The target was a tetratricopeptide repeat-containing protein from Polaromonas sp. YR568: MAPGDFYMLGSLQAEMKKIEPAIHSLEHEIQLSLTLSESYYLCSSAIILASLLIEAGDIPEAKKILKLVDPGEGGFIPHVGYKTKVELLARVEEKLKK

The starting design was a 79-residue minibinder: MEREVRRIIAEVVTEAAAKGKTKHEIHGDILKSHRELSKAVKREFEEKGIKDPELLERTLDEVLMIVADQGMKEMRKLP

Backbone model:
Amino acid sequence: MAPGDFYMLGSLQAEMKKIEPAIHSLEHEIQLSLTLSESYYLCSSAIILASLLIEAGDIPEAKKILKLVDPGEGGFIPHVGYKTKVELLARVEEKLKK
Amino acid sequence: MEREVRRIIAEVVTEAAAKGKTKHEIHGDILKSHRELSKAVKREFEEKGIKDPELLERTLDEVLMIVADQGMKEMRKLP
């Protein structure tokens, strides 16, 4: 598998609501992208993964994943559209206040 | 089925790139195309009277894997 393969697979799995497989695929892509210094797929996968974790209520892990995203960056999230790191962090804070 | 799915994805990405869409926008177009392909598979099963839920699920999973593979092959061609 080359960089991006698990990102595309994970995003399609999330689109089909196959959440656990999507998480596994996106985690794999993040590891691969860190190893190969592929910033686009790292950022894009981290954004999708963080969104899935936020909606599942795993806030500590979502915050951990968002640390991988550079300030001002974002990505396309299935069923949601483009979201930035800042927007997802705001979502995290909403979840913590409830 | 595989050849047809790959041709469709290649066309979607090529057209989107020609229009100057960003990688994020092209990714969204691939997802949209996957939704339409999934609908087409379901329609074909209904038209042919195929009542096999396991076969339908395996077929849809096949389409997903092909779209993922071809989608990334096309995305790698982008600047």

The site was mostly helical. It included a greasy stretch formed by the target's Met8, Leu9, Leu12 and Met16, the aromatic rings of Tyr7, Tyr40, Tyr41, Phe76 and Tyr82, the hydroxyl of Ser11, and charges at Asp5, Glu15 and Lys18. The binder laid its second and third helices against this surface. Every structure and binding effect here came from a prediction model, so treat them as plausible guesses rather than measurements.

## Step 1: position 61

What asparagine in place of the binder's Asp61 did, basically, was leave predicted binding as it was. The aspartate, on helix 3, had formed a salt bridge with the target's Lys18, and the neutral amide hydrogen-bonded to the same lysine. A polar partner was apparently enough here, with or without the charge. The starting design remained the best so far.

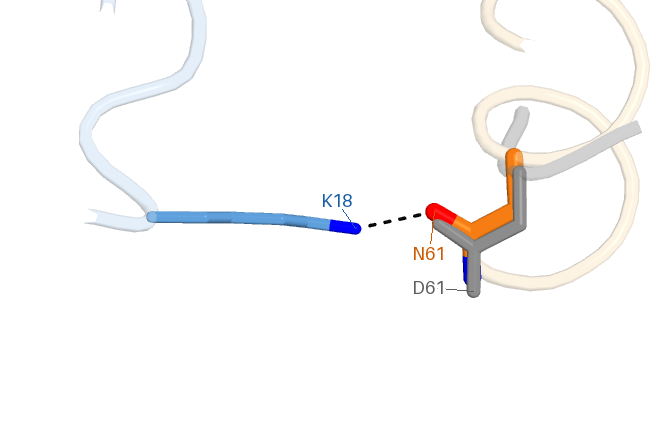
Asparagine in place of Asp61 near the target's Lys18, with the old side chain gray, the new one orange and target residues blue. Throughout, dashed lines are the polar contacts of just the one model drawn; a bond that most other predictions lack is treated as absent in the text.

## Step 2: position 68

With tyrosine in place of the binder's Ala68, predicted binding was far weaker than for the best design so far. The alanine's methyl group had rested against the target's Met8 and Leu9. The tyrosine version could not be placed on the target with confidence, so it offered no contacts to compare. Most likely a large ring did not fit where the helices came so close.

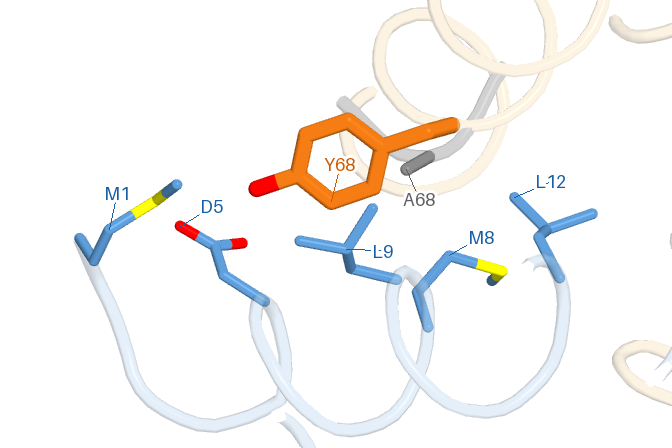
Tyrosine in place of Ala68, with the target's Asp5, Met8, Leu9 and Leu12.

## Step 3: position 72

When it came to leucine in place of the binder's Met72, predicted binding got much worse. Methionine had reached from helix 3 to the target's Gly4, Met8 and Tyr41, while leucine gave no trustworthy complex. Both residues are hydrophobic, which suggested that shape mattered: a slender, flexible methionine can thread into spaces that a shorter, branched leucine cannot.

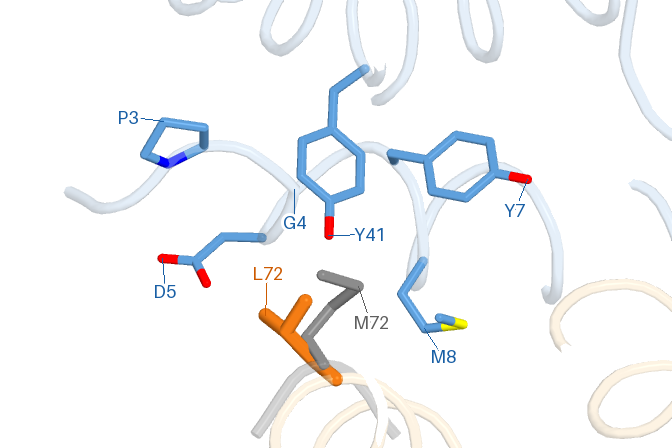
Leucine in place of Met72, with target residues including Gly4, Met8 and Tyr41.

## Step 4: position 27

Putting asparagine in place of the binder's His27 sharply reduced predicted binding. This helix 2 histidine had hydrogen-bonded to the target's Tyr7 and Ser11 while lying against Tyr7, Met8 and Phe76. With asparagine, the binder's position became uncertain. Asparagine can make hydrogen bonds too, but it was probably too short to reach those hydroxyls and fill the same space.

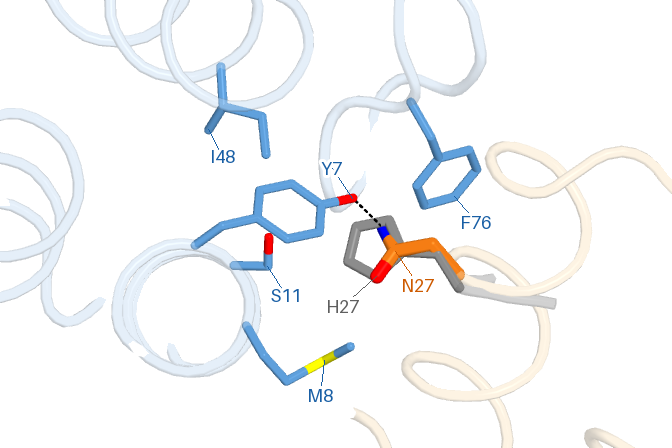
Asparagine in place of His27, with the target's Tyr7, Met8, Ser11 and Phe76.

## Step 5: position 31

With tyrosine in place of the binder's Leu31, modelled binding was weaker. Leucine had nestled against the target's Leu12, Phe76 and Pro78. Tyrosine kept Leu12 and Phe76, gave up Pro78 and hydrogen-bonded to Tyr7 and Ser11, but the binder's His27 lost its own bonds to those residues. The binder's Arg76 also let go of the target's Pro3 backbone. The tyrosine seemed to take over a neighbor's partners at a net cost.

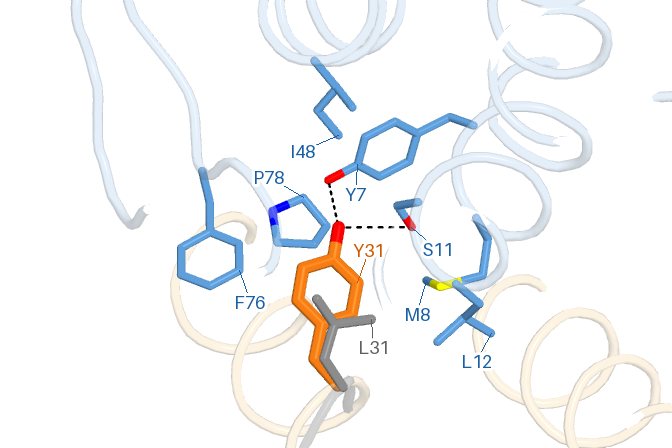
Tyrosine in place of Leu31, with the target's Tyr7, Ser11, Leu12, Phe76 and Pro78.

## Step 6: position 65

As for arginine in place of the binder's Met65, predicted binding stayed about where it was. Methionine had only grazed the target's Leu9, and arginine did the same. The position presumably lay far enough toward the edge for a charged group to stay in water, and the substitution was not kept.

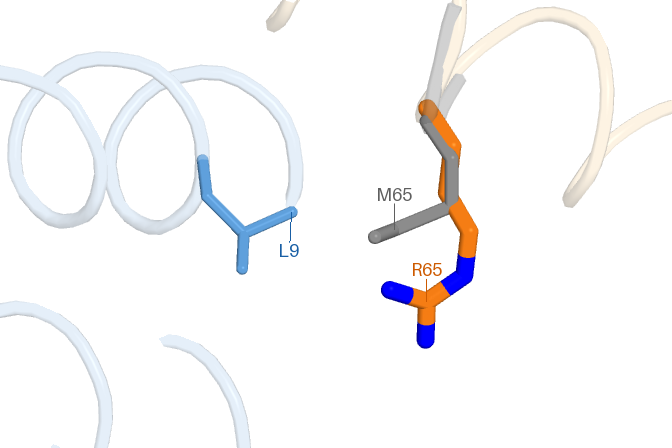
Arginine in place of Met65, beside the target's Leu9.

## Step 7: position 24

What alanine in place of the binder's His24 did was leave computed binding essentially unchanged. The histidine had leaned on the target's Tyr40, Gly75 and Tyr82, whereas alanine merely brushed Tyr40 and Phe76. The ring evidently contributed less than its contacts implied, a reminder that touching the target need not mean holding on to it. Histidine stayed.

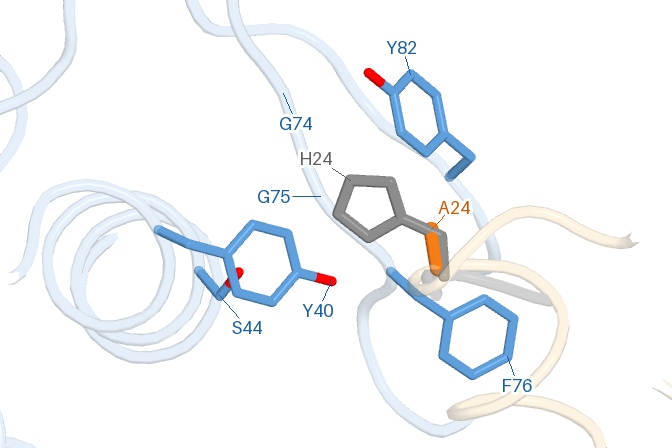
Alanine in place of His24, with the target's Tyr40, Gly75, Phe76 and Tyr82.

## Step 8: position 76

With leucine in place of the binder's Arg76, predicted binding was far weaker. Near the end of helix 3, the arginine had made a salt bridge with the target's Asp5 and a hydrogen bond to the backbone of Pro3. Leucine can do neither, and no reliable arrangement of the complex emerged. The long, positive side chain probably anchored this end of the binder.

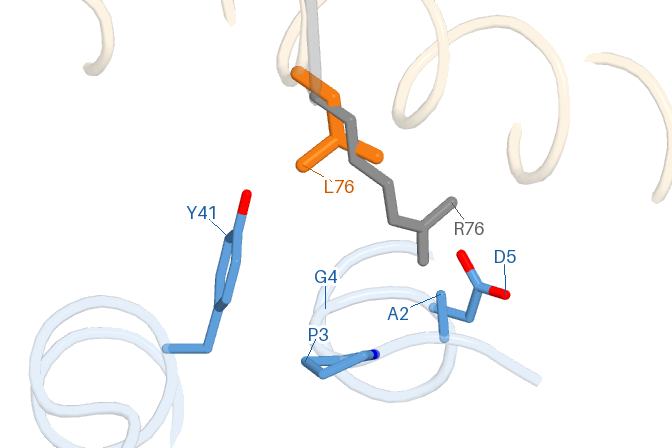
Leucine in place of Arg76, with target residues including Pro3 and Asp5.

## Step 9: position 75

When it came to tryptophan in place of the binder's Met75, predicted binding got worse. Methionine had hardly reached the target's Met8, Tyr40 and Tyr41, and tryptophan pressed against them properly. Elsewhere, the binder's Leu31 picked up the target's Glu15, but its Lys23 and His24 came off Tyr40 and its Leu64 came off Met16. The big ring may have shifted the binder, buying local contact at the expense of the wider fit.

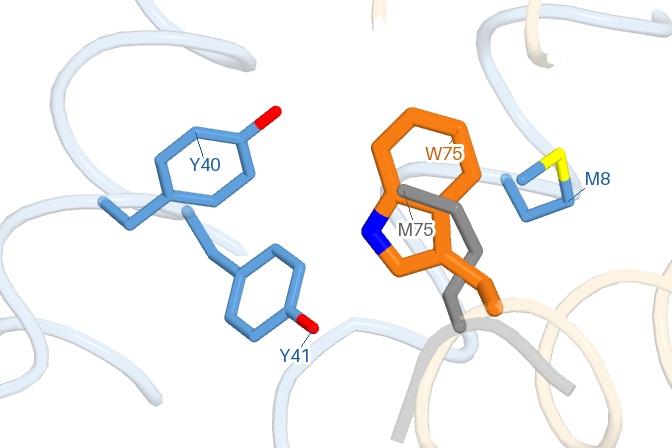
Tryptophan in place of Met75, with the target's Met8, Tyr40 and Tyr41.

## Step 10: position 5

Putting isoleucine in place of the binder's Val5 made no real difference to predicted binding. This position was on helix 1, and neither side chain made lasting contact with the target. An extra carbon away from the interface had little obvious way to help, and valine was retained.

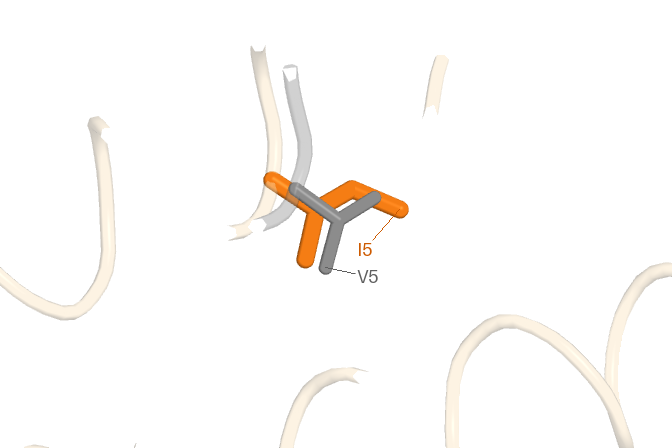
Isoleucine in place of Val5, with no target residue close enough to be drawn.

## Step 11: position 31

With isoleucine in place of the binder's Leu31, predicted binding was about the same. Isoleucine held on to the target's Leu12 and Phe76 and traded Pro78 for Ser11 and Glu15. The binder's His24 gained a backbone hydrogen bond with the target's Tyr40, while its Ala68 lost touch with Leu9. Unlike tyrosine, this similarly sized side chain left the hydrogen bonds of the binder's His27 alone, which may be why it was tolerated. The starting design still stood.

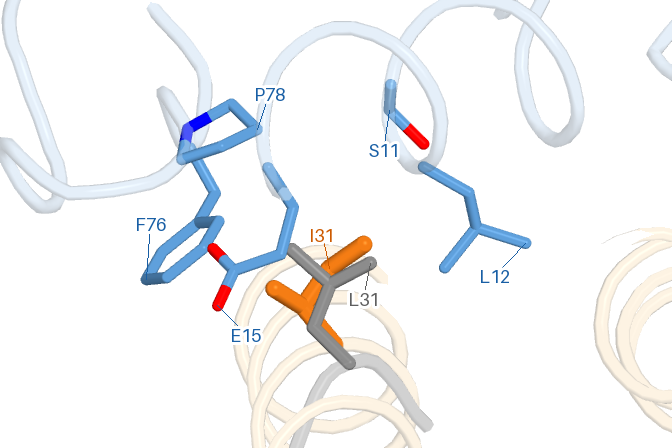
Isoleucine in place of Leu31, with the target's Ser11, Leu12, Glu15, Phe76 and Pro78.

## Step 12: position 34

Now, when it came to phenylalanine in place of the binder's His34, predicted binding got much better. The histidine, on helix 2, had sat on the target's Leu12 and Met16 without any hydrogen bond for its polar ring. Phenylalanine covered the same residues and extended to Glu15. A nonpolar ring likely suited this greasy surface better, since burying it leaves no nitrogen stripped of water and without a partner.

Nearby, the binder's Glu57 gained a salt bridge with the target's Lys18, its Leu60 met Met16 and its Leu31 met Ser11, although its Ala68 slipped off Leu9. This became the best design so far, and Phe34 was carried forward.

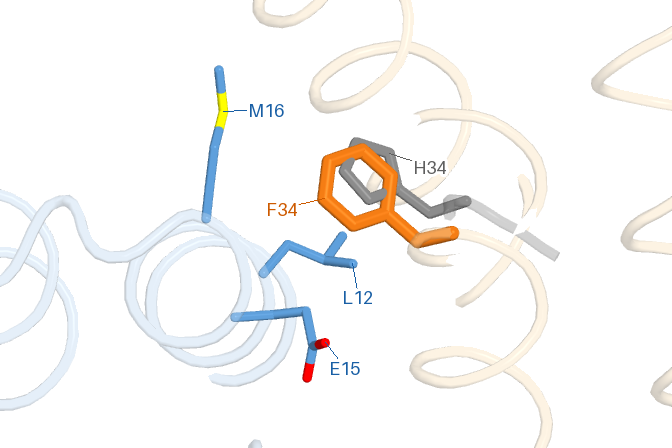
Phenylalanine in place of His34, with the target's Leu12, Glu15 and Met16.

## Step 13: position 67

What phenylalanine in place of the binder's Val67 did, basically, was leave predicted binding level with the Phe34 design. Either side chain rested on the target's Leu12. The binder's Ala68 regained the target's Leu9, while its His27 lost Phe76. The larger ring found no new partner, so the extra bulk seemed to earn nothing, and valine stayed.

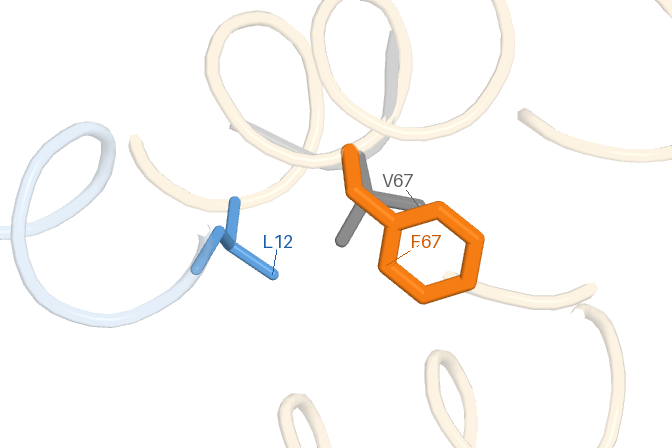
Phenylalanine in place of Val67, beside the target's Leu12.

## Step 14: position 28

With methionine in place of the binder's Gly28, modelled binding was weaker than for the best design so far. Glycine had scarcely met the target's Phe76. Methionine settled against it, and the binder's Ala68 and Met72 picked up Leu9 and Asp5, respectively. However, the binder's His27 lost Phe76 and its hydrogen bond to Tyr7, and its His24 lost Tyr82. The added side chain probably crowded its neighbors out of position.

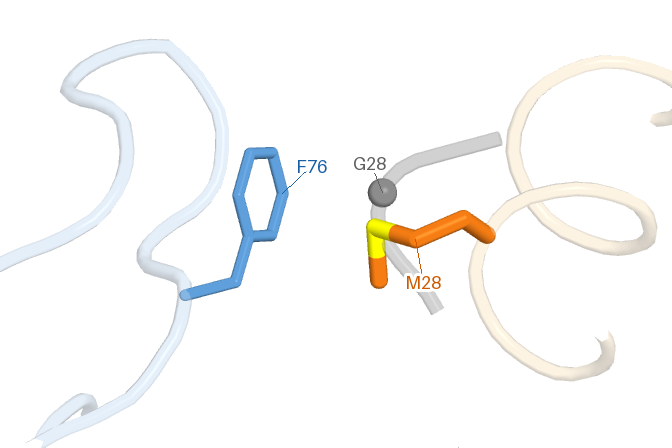
Methionine in place of Gly28, beside the target's Phe76.

## Step 15: position 23

As for methionine in place of the binder's Lys23, predicted binding held steady. Both lay against the target's Tyr40, and the only gain elsewhere was the binder's Arg35 resting on Glu15. Lysine had presumably been using its hydrocarbon stem, which methionine could imitate, so the charge appeared dispensable. The substitution was not kept.

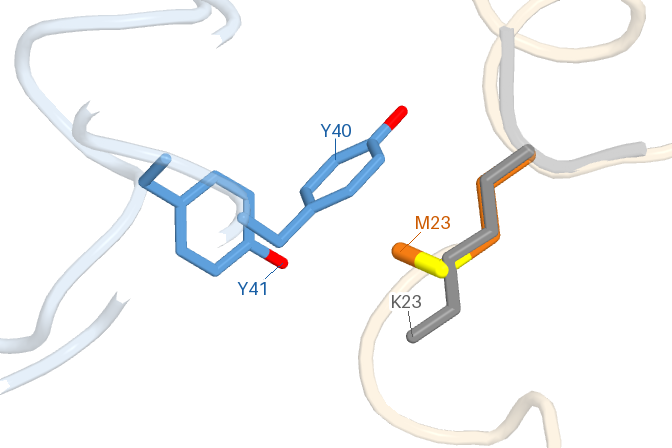
Methionine in place of Lys23, with the target's Tyr40 and Tyr41.

## Step 16: position 27

Putting glutamine in place of the binder's His27 boosted predicted binding. Glutamine kept the hydrogen bonds to the target's Tyr7 and Ser11 and the packing against Tyr7, Met8 and Phe76, while the binder's Leu31 and Arg35 both settled against Glu15. With the same partners at position 27, the contacts did not fully explain the gain. Glutamine is a carbon longer than asparagine and more flexible than histidine, so it may have reached the hydroxyls with better geometry. The design with Gln27 and Phe34 became the best so far.

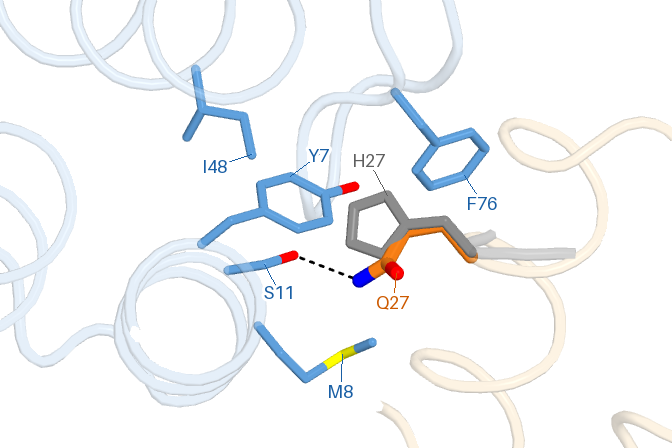
Glutamine in place of His27, with the target's Tyr7, Met8, Ser11 and Phe76.

## Step 17: position 27

With phenylalanine in place of the binder's Gln27, predicted binding was far weaker. The ring still touched the target's Tyr7 and Met8 but left Phe76 for Tyr40 and Tyr41, and the hydrogen bonds to Tyr7 and Ser11 vanished. The binder's His24 gained a hydrogen bond to Tyr40, and its Leu31 lost Glu15. Taken with the other variants, this suggested that position 27 needed both reach and a polar tip.

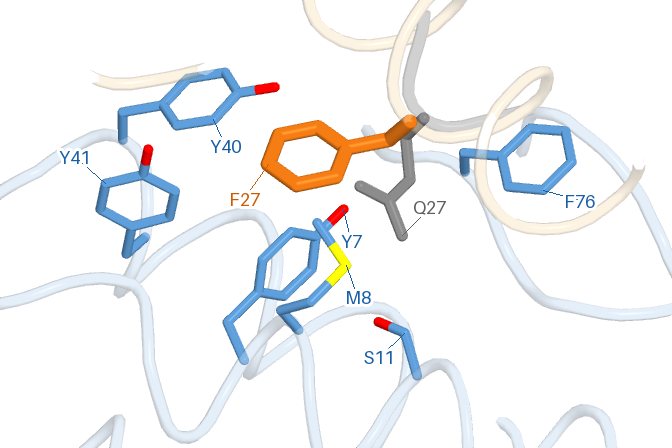
Phenylalanine in place of Gln27, with the target's Tyr7, Met8, Ser11, Tyr40, Tyr41 and Phe76.

## Step 18: position 31

When it came to isoleucine in place of the binder's Leu31, now alongside Gln27 and Phe34, predicted binding again stayed about where it was. Isoleucine kept the target's Leu12, Glu15 and Phe76 and exchanged Pro78 for Ser11. The binder's Arg35 no longer packed against Glu15, nor its Leu60 against Met16. Either medium-sized aliphatic residue seemed to serve, and leucine remained.

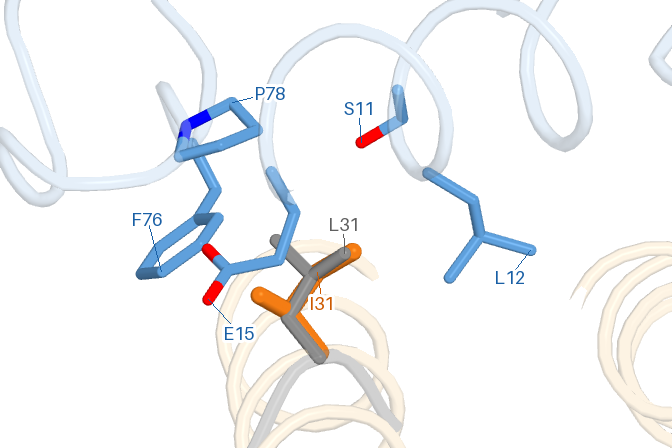
Isoleucine in place of Leu31, with the target's Ser11, Leu12, Glu15, Phe76 and Pro78.

## Step 19: position 65

What valine in place of the binder's Met65 did was leave predicted binding much as before. By now the methionine was resting on the target's Leu9, and the shorter valine had no consistent contact with the target. As with arginine earlier, the position appeared to contribute little, and methionine stayed.

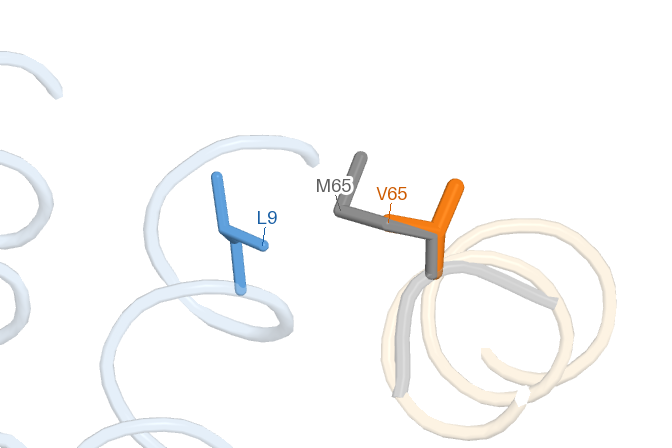
Valine in place of Met65, near the target's Leu9.

## The resulting design

The best design overall had glutamine in place of His27 and phenylalanine in place of His34: MEREVRRIIAEVVTEAAAKGKTKHEIQGDILKSFRELSKAVKREFEEKGIKDPELLERTLDEVLMIVADQGMKEMRKLP

Its interface was modelled with confidence, and it was predicted to bind far better than the starting design.

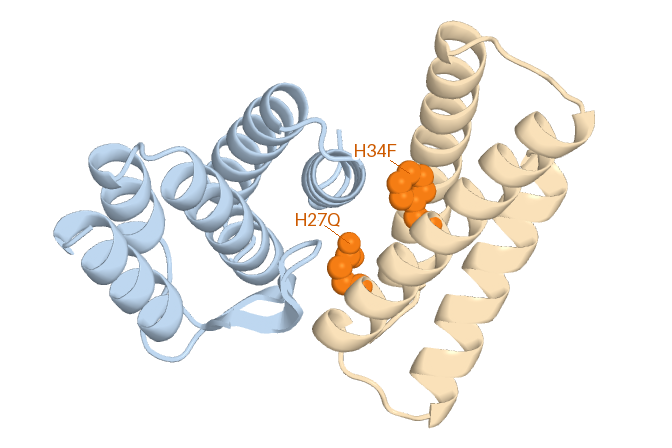
The whole final complex, with the target pale blue, the binder pale orange and the side chains that differ from the start as orange spheres.

## What this target wants from a binder

The predictions favored a nonpolar cover over the target's Met8, Leu12 and Met16. Phenylalanine at binder position 34 gave the largest gain, with leucine or isoleucine beside it at 31. The binder's Ile30, Leu60, Leu64 and Val67 also lay on this surface, though only position 67 among them was varied. At binder position 27, the preference was for a polar side chain long enough to reach the target's Tyr7 and Ser11, with glutamine ahead of histidine. Along helix 3, the predictions favored small alanine at 68, flexible methionine at 72 and arginine at 76, facing the target's Asp5. Binder positions 5, 23, 24, 61 and 65 tolerated the substitutions tried.

The predictions argued against a short or nonpolar residue at 27, and against leucine at 72 or 76. They also disfavored the added bulk tried at 28, 31, 68 and 75. Wherever those larger side chains could be placed, their new contacts came with the loss of existing ones, so the thing to check after a substitution is what its neighbors gave up.